Mutating a nanobody against a HigB family toxin

The target is a type II toxin-antitoxin system HigB family toxin from Cyanophyceae, possibly one domain of it.

Target sequence: MHLISICNLREDAAKYPDLKKEIEDWHITVKKAEWQNLEDVRKISRDAEAVGNFTVFNIKGNDYPLIVGINYETKEVHYKYLLTYAEYNK

Starting nanobody, numbered sequentially along the chain: QVQLQESGGGLVMTGGSLRLSCAVSGRLFYLLDIAWFRQAPGKEREFVSGMRGRDGSTYSADSVKDRFTISRDKTKNTVYLQMNSLKPEDTAVYYCAAKLFVSEDSIEDPSGYHYWGQGTQVTVSS

The predicted pose of the binder on its target:
């Protein structure tokens, strides 16, 4: 798969000290992947969830939801948002 | 994955109150915009009240905004609709619905919502 907006993802991940390795490992996984559907995604990322046209990955367990759009026909993964659950604990 | 279950509907007299609950299963609760819609017999589904997941801001239809309050309990993954000063025209099936908050669809537009509960009946008698 081809990850679109990797520069934005790296920039957003740079806010968090220990996230860089996890994001680069995830990026390597995406580059090697040949996903055709959500079932293929879940073979690698068991807890990935689809919501409408988005797919949510959990980075560092449940600490960082990573939201992407996946085009299975063009083999593209579009980075949308990197979040923390801490910002919603209020 | 995401499942919604409404509860709290029933029969109430004009001027009465009800509190509807929407229990949200799954870990995505904090990523969801959640809204209440209603549908009376022979009418189109209409927006009642909604909450953005991102910042907790609330929106209500003009017809209910001074009588209905939407809130959430983060510890129970539950959204509430407190309905006060109920009128016979509030009689409908009430649905909770959810979409991912990063969607650019209007919170009031039912076509933007991917998950729907089965509905709970609210009947307001004279």
């Amino acid at each position: 798969m081809h990850l679109i907006s990797i520069c934005n993802l790296r920039e957003d991940a740079a806010k968090y000290p220990d996230l860089k390795k996890e994001i680069e490992d995830w990026h390597i996984t995406v580059k090697k992947a040949e996903w055709q559907n959500l079932e293929d995604v879940r073979k690698i990322s068991r807890d990935a969830e689809a919501v409408g046209n988005f797919t949510v990955f959990n980075i560092k367990g449940n600490d960082y939801p990573l939201i992407v759009g996946i085009n299975y026909e063009t083999k593209e993964v579009h980075y949308k948002y990197l979040l923390t659950y801490a910002e919603y604990n209020k | 994955q995401v499942q919604l279950q409404e509860s709290g509907g029933g029969l109430v007299m004009t001027g009465g109150s009800l509190r509807l609950s929407c229990a949200v299963s799954g870990r995505l609760f904090y990523l969801l915009d959640i809204a209440w819609f209603r549908q009376a017999p022979g009418k189109e589904r209409e927006f009642v009240s909604g909450m953005r997941g991102r910042d907790g801001s609330t929106y209500s239809a003009d017809s209910v905004k001074d009588r209905f309050t939407i809130s959430r309990d983060k510890t129970k993954n539950t959204v509430y609709l407190q309905m006060n000063s109920l009128k016979p025209e509030d009689t409908a099936v009430y649905y909770c619905a959810a979409k991912l908050f990063v969607s650019e669809d209007s919170i009031e537009d039912p076509s933007g919502y991917h998950y729907w509960g089965q509905g709970t009946q609210v009947t307001v008698s004279s």

All structures and binding effects here were computed, not measured, and may be mistaken.

1. The first variant carried Arg27Lys in CDR1, where the arginine formed a salt bridge with the target's Asp47 and a hydrogen bond to its Asn62. The mutation was predicted to be tolerated, and the starting design remained the current lead. Lysine only grazed Asn62, which suggests that the lost polar contacts had contributed little overall.

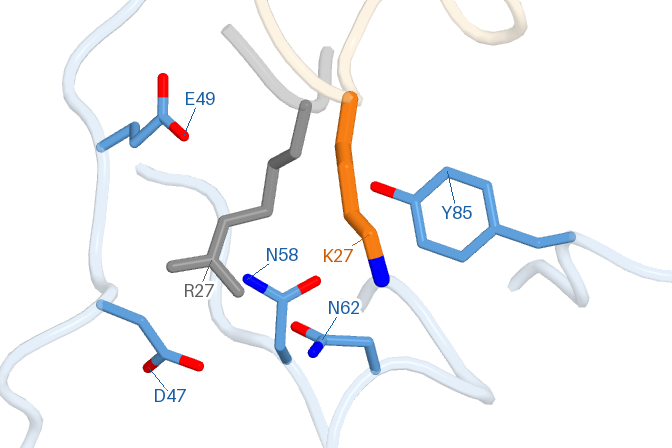
Arg27Lys near the target's Asp47, Glu49 and Asn62, with the old side chain gray, the new one orange and target residues blue. In every panel, a dashed line is a polar contact in that particular model; some don't hold up in repeat predictions, and the text doesn't count them.

2. Arg54Lys changed a CDR2 residue that lightly brushed the target's Tyr81 and Tyr88. Computed binding stayed about level. Lysine kept the positive charge but made no lasting contact with the target, so there was probably little to lose here in this design.

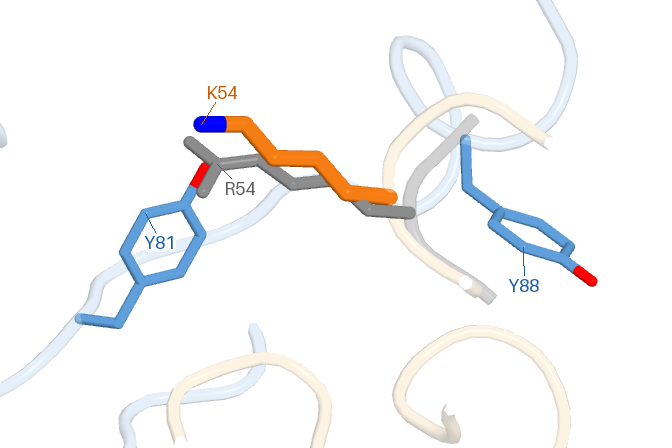
Arg54Lys beside the target's Tyr81 and Tyr88.

3. Tyr30His in CDR1 was paired with Ser103Arg in CDR3. The tyrosine had rested against the target's helical residues Tyr85 and Tyr88, while the serine just reached its Phe54. Together they were predicted to impair binding. The variant could not be placed reliably on the target, leaving no contacts to interpret and no way to divide the blame.

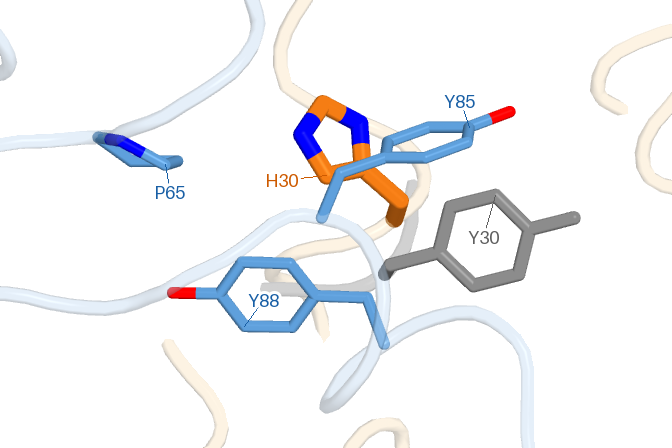
Tyr30His with the target's Pro65, Tyr85 and Tyr88.

4. Tyr30Phe removed the hydroxyl from the ring lying against the target's Tyr85 and Tyr88, while Leu100Arg replaced a CDR3 leucine touching its Val51 and Phe54. The modelled interaction got much weaker. No trustworthy binding arrangement emerged. Forcing a charge onto a hydrophobic patch is a plausible cause, although the pairing did not isolate it.

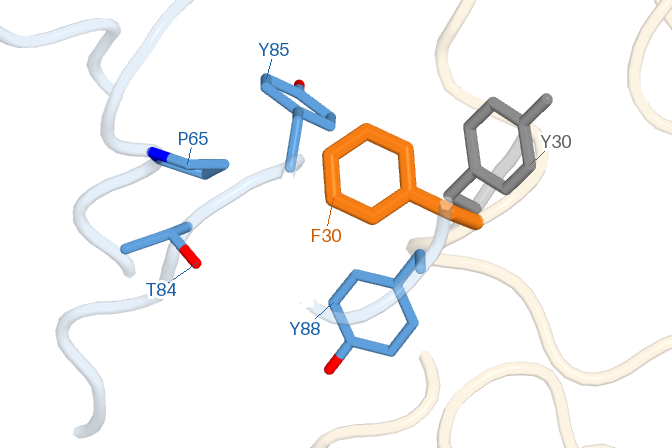
Tyr30Phe, overlaid on the earlier design's pose, near the target's Tyr85 and Tyr88.

5. Arg54Ile put a branched hydrocarbon in place of the arginine at the fringe of the target's Tyr81 and Tyr88. The predicted effect was neutral. Isoleucine skimmed those tyrosines along with Leu83 and Glu87, apparently too lightly to matter. The positive charge seemed dispensable at this stage.

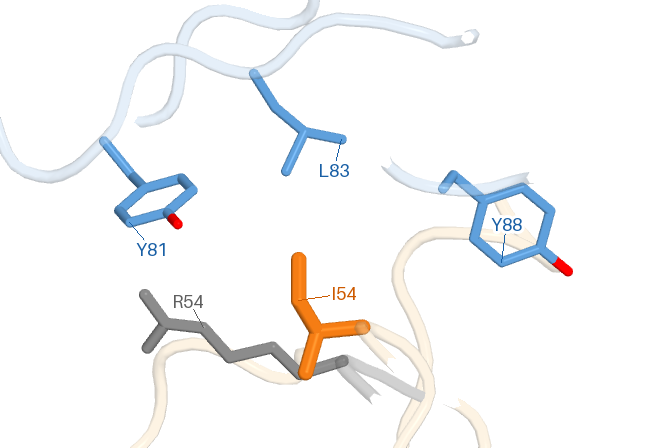
Arg54Ile among the target's Tyr81, Leu83 and Tyr88.

6. Arg27Asn shortened and neutralized the side chain that bonded with the target's Asp47 and Asn62. Computed binding hardly moved. Like lysine, asparagine kept only a faint contact with Asn62. Salt bridges exposed to water often yield little net energy, which may explain why this one could be spared.

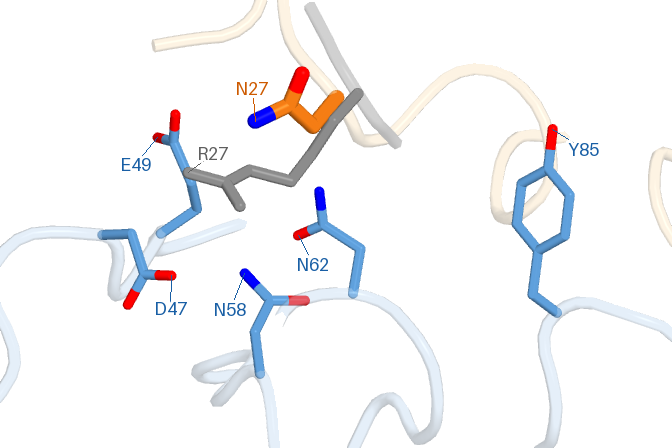
Arg27Asn with the target's Asp47, Glu49 and Asn62.

7. Phe101Arg replaced a CDR3 ring that leaned on the target's Leu83 and Tyr88. It was predicted to be tolerated, without displacing the current lead. Arginine merely brushed Tyr81, and the binder's Arg27 let go of Asp47. Other contacts may have compensated: the Arg27 backbone hydrogen-bonded to the target's Tyr85, the binder's Phe29 met Tyr88, and its Arg54 met Leu83.

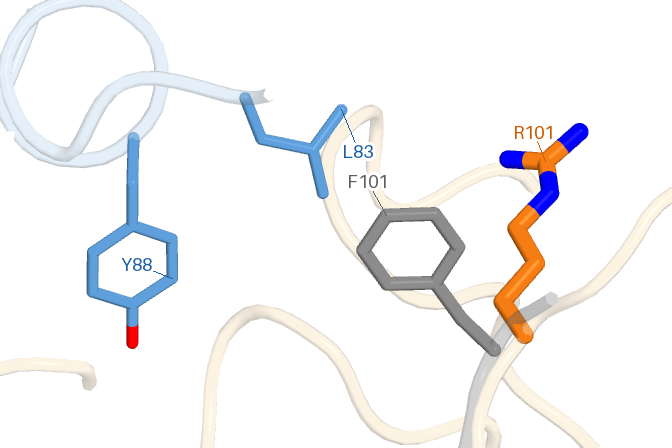
Phe101Arg next to the target's Leu83 and Tyr88.

8. Val102Trp enlarged a CDR3 residue nestled among the target's Phe54, Ile67 and Tyr81. The predicted effect was negative. The variant's position on the target was uncertain, but a reasonable inference is that a site suited to compact valine had no room for an indole ring.

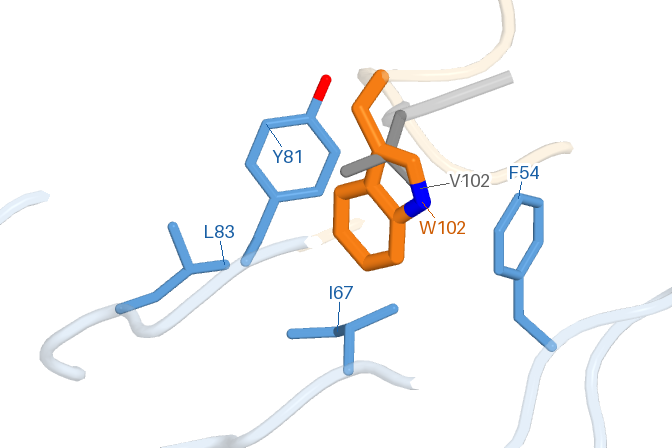
Val102Trp among the target's Phe54, Ile67, Tyr81 and Leu83.

9. Tyr115Ile changed a residue near the end of CDR3 that lay against the target's Val51. The mutation was predicted to be advantageous, and this variant became the current lead. Isoleucine touched the same valine, so the contacts did not explain the gain. A smaller aliphatic side chain may simply have fitted that partner more comfortably.

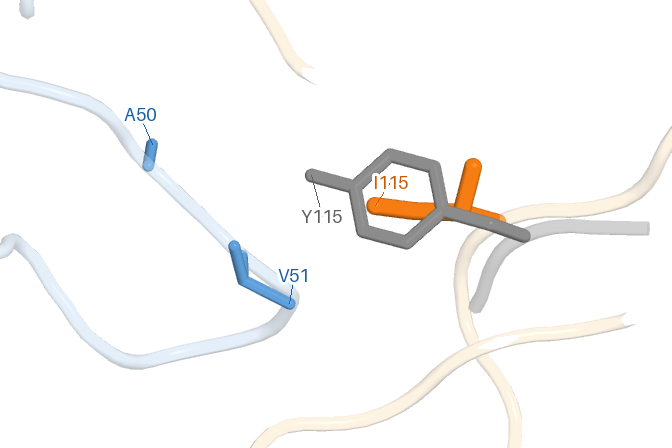
Tyr115Ile beside the target's Ala50 and Val51.

10. Leu100Gln introduced an amide where leucine, in the current lead, covered the target's Val51, Phe54 and Val56. Computed binding went down sharply. No dependable complex was obtained. Glutamine is close to leucine in size, so polarity was the likelier problem: these nonpolar side chains offer no hydrogen bonds to replace those an amide makes with water. The result echoed the Leu100Arg variant.

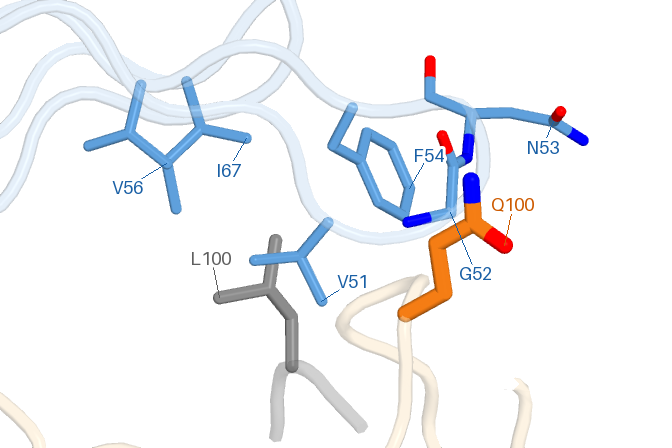
Leu100Gln, overlaid on the earlier design's pose, near the target's Val51, Phe54 and Val56.

11. Leu100Met offered the same patch, the target's Val51, Phe54 and Val56, a longer and more flexible side chain. The modelled interaction was essentially unchanged, so the current lead stood. Methionine kept these partners and added Ile67. Elsewhere, the binder's Leu31 reached Val56, its Phe101 reached Ile67, and its Arg54 hydrogen-bonded to Tyr81. Staying hydrophobic apparently sufficed, and the extra contacts brought no clear benefit.

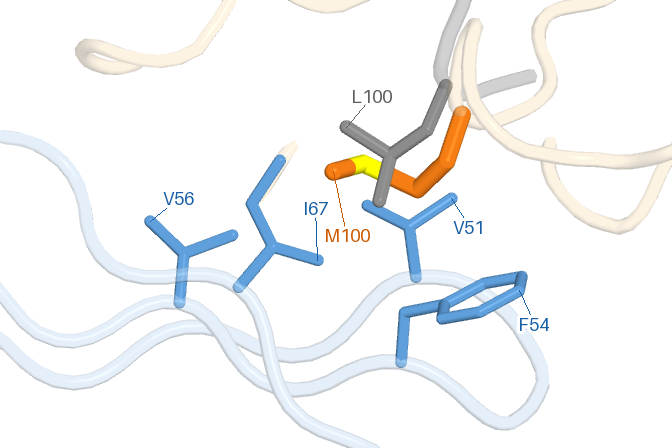
Leu100Met with the target's Val51, Phe54, Val56 and Ile67.

12. Lys99Tyr altered a CDR3 residue that had only glancing contact with the target's Val51. It was predicted to be damaging. Tyrosine settled against the target's Phe54, and the binder's N-terminus picked up contacts with Ala50 and Val51. However, the binder's Leu100 lost Val56, and its Val102 lost Ile67 and Tyr81. The ring probably shifted the loop, trading central packing for less useful contacts at the edge.

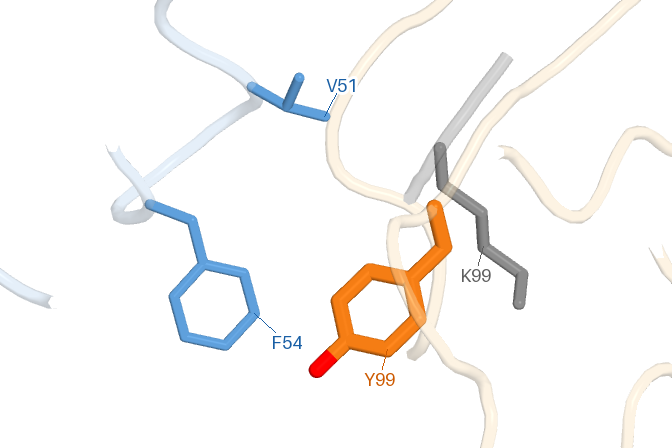
Lys99Tyr near the target's Val51 and Phe54.

13. Leu31Met in CDR1 was combined with Leu100Met. Leu31 had touched the target's Pro65, and Leu100 its Val51, Phe54 and Val56. Computed binding went up, and both methionines were carried forward in the current lead. Met31 spread across Val56, Pro65, Ile67 and Leu83, while Met100 covered Val51, Phe54 and Ile67. The binder's Arg27 gained a salt bridge with Glu49, and its Arg54 and Phe101 both met Tyr81. Since Leu100Met alone had been neutral, the gain probably depended on Met31 filling out the hydrophobic surface, perhaps in concert with Met100.

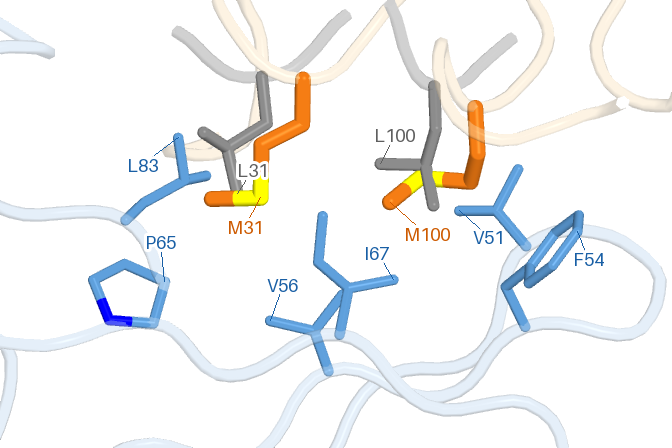
Leu31Met and Leu100Met with the target's Val51, Phe54, Val56, Pro65, Ile67 and Leu83.

14. Leu28Lys changed a CDR1 leucine lying on the target's Glu49 and Val56, and Val102His changed the valine surrounded by its Phe54, Ile67, Lys80 and Tyr81. The predicted effect was strongly negative. The complex could not be modelled with confidence. Both mutations brought polar groups to largely nonpolar contacts, and histidine also added bulk, so either could have been responsible.

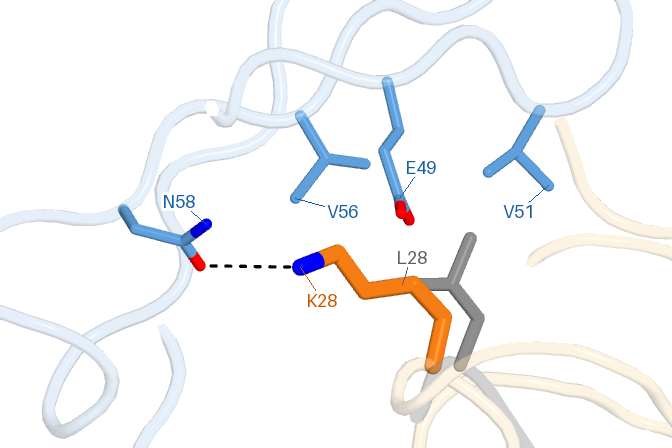
Leu28Lys near the target's Glu49, Val51, Val56 and Asn58.

15. Leu28Ile moved the branch point of the side chain resting on the target's Glu49 and Val56. The modelled interaction got weaker. Isoleucine kept both partners, but the binder's Arg27 exchanged its Glu49 salt bridge for a backbone hydrogen bond, and its Val102 lost Lys80. Branching next to the backbone may have nudged the loop, suggesting that shape mattered here as well as hydrophobicity.

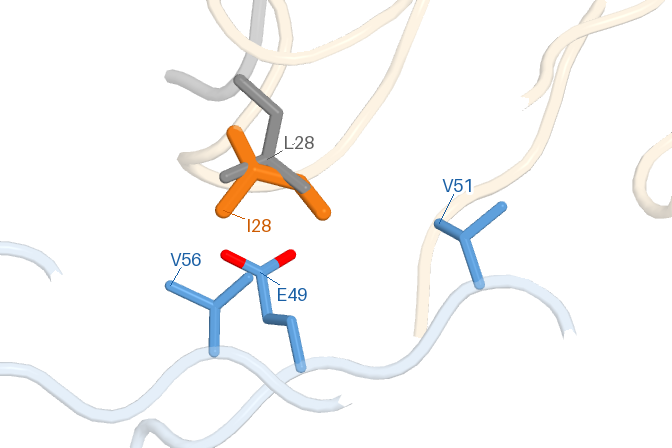
Leu28Ile with the target's Glu49, Val51 and Val56.

16. Tyr30Thr came together with Met31Phe. In the current lead, Tyr30 touched the target's Tyr88, and Met31 spanned its Val56, Pro65, Ile67 and Leu83. The pair was predicted to impair binding. Threonine still met Tyr88, while phenylalanine left Val56 and Ile67 and reached Tyr85 and Tyr88. The binder's Arg54 also lost Tyr81, and its Val102 lost Lys80. The rigid ring may have been unable to follow methionine's path, though threonine could have contributed.

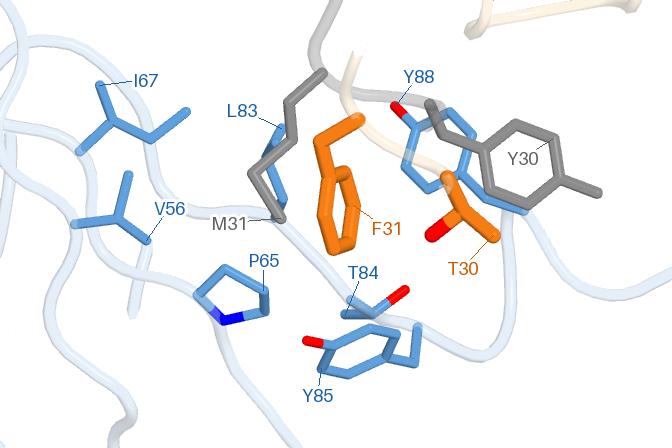
Tyr30Thr and Met31Phe near the target's Val56, Pro65, Ile67, Tyr85 and Tyr88.

17. Arg27Tyr removed the salt bridge to the target's Glu49, while Met31Trp replaced the methionine lying across its Val56, Pro65, Ile67 and Leu83. Computed binding went down. Tyr27 made plenty of contacts, including hydrogen bonds to Asn58 and the Asp47 backbone. Trp31, like phenylalanine, left Val56 and Ile67 for Tyr85 and Tyr88. The binder's Arg54 and Phe101 lost Tyr81, and its Val102 lost Lys80. The repeated pattern cast suspicion on rings at position 31, although neither had been tested alone.

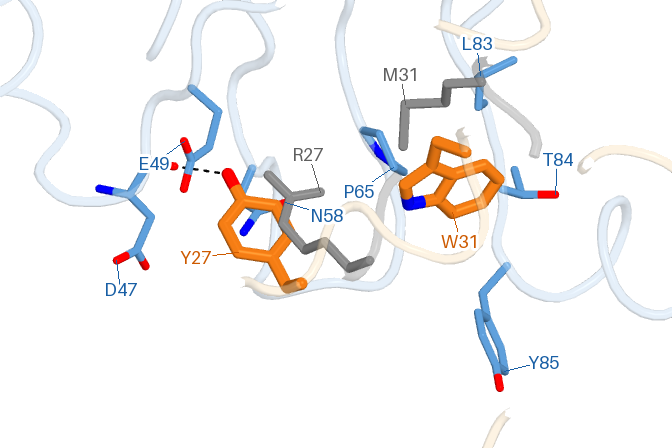
Arg27Tyr and Met31Trp with the target's Asp47, Glu49, Asn58, Pro65 and Tyr85.

18. Tyr30Ala reduced the side chain touching the target's Tyr88 to a methyl group. It was predicted to improve binding greatly, and the variant became the current lead. Alanine fitted against both Tyr85 and Tyr88. The binder's framework residue Lys74 now lay against Tyr88 and its Met100 regained Val56, although Met31 lost Leu83. Removing bulk probably let the target's helix sit closer. Threonine had also been smaller than tyrosine, but it is branched and polar, and any benefit could have been masked by Met31Phe.

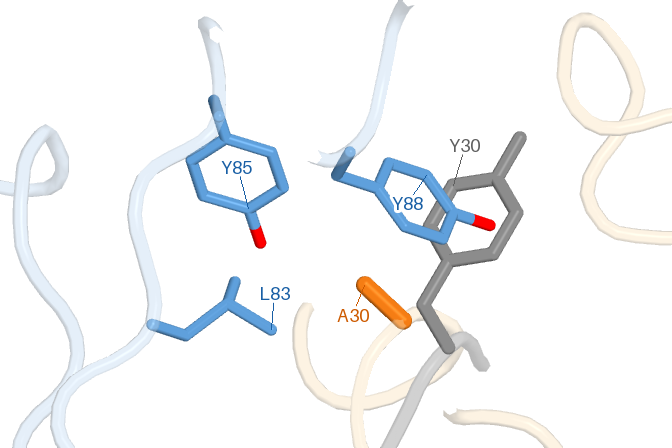
Tyr30Ala beside the target's Leu83, Tyr85 and Tyr88.

19. Arg54His changed the CDR2 arginine that by now rested against the target's Tyr81. The mutation was predicted to be severely damaging and was not kept. Histidine contacted Tyr88 instead. The binder's Met31 gained Leu83 and Tyr85, but Ala30 lost Tyr85, Met100 lost Val56 and Val102 lost Lys80. Lysine and isoleucine had been tolerated when this position was only loosely engaged, so either the more developed interface had come to rely on arginine or the histidine ring disturbed the fit.

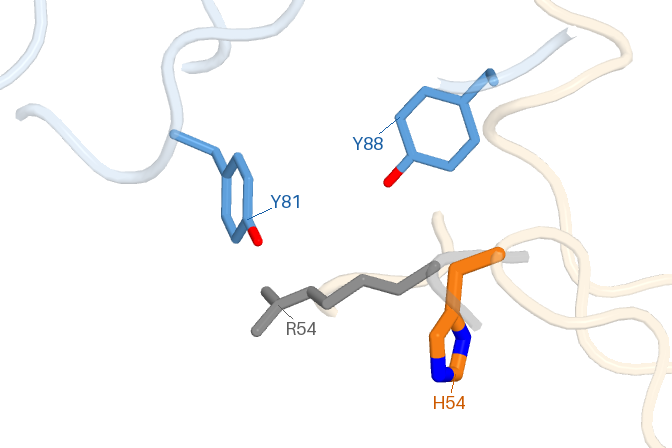
Arg54His with the target's Tyr81 and Tyr88.

The best design overall was variant 18, which combined Tyr30Ala, Leu31Met, Leu100Met and Tyr115Ile. Its interface was modelled with confidence, and its predicted binding was much stronger than that of the starting nanobody.

Final sequence: QVQLQESGGGLVMTGGSLRLSCAVSGRLFAMLDIAWFRQAPGKEREFVSGMRGRDGSTYSADSVKDRFTISRDKTKNTVYLQMNSLKPEDTAVYYCAAKMFVSEDSIEDPSGYHIWGQGTQVTVSS

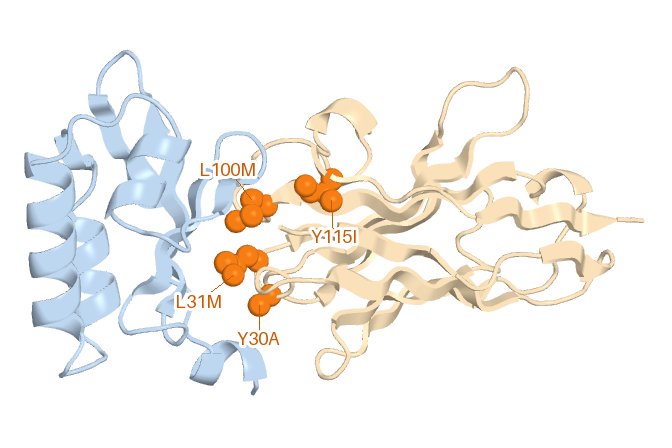
The whole final complex, with the target pale blue, the binder pale orange and side chains that differ from the start shown as orange spheres.

The predictions favor a binder that covers the target's hydrophobic strand surface, formed by Val51, Phe54, Val56, Pro65, Ile67 and Tyr81, with well-fitted aliphatic side chains. Binder position 100 appears to need a nonpolar residue such as leucine or methionine, and position 102 a compact one such as valine. Flexible methionine is favored at 31, leucine over isoleucine at 28, and isoleucine over tyrosine at 115. Against the target's Tyr85 and Tyr88, the preferred residue at binder position 30 is a small alanine.

Around that core, the predictions support keeping the binder's Lys99, and its Arg54 once that residue lies against the target's Tyr81. Positions 27 and 101 look more forgiving, though that evidence came from the starting design. The changes to avoid are polar or charged side chains at 100, rings at 54, 99 and 102, and probably rings at 31. On this target, the models favor preserving the close hydrophobic fit over adding contacts at its edges.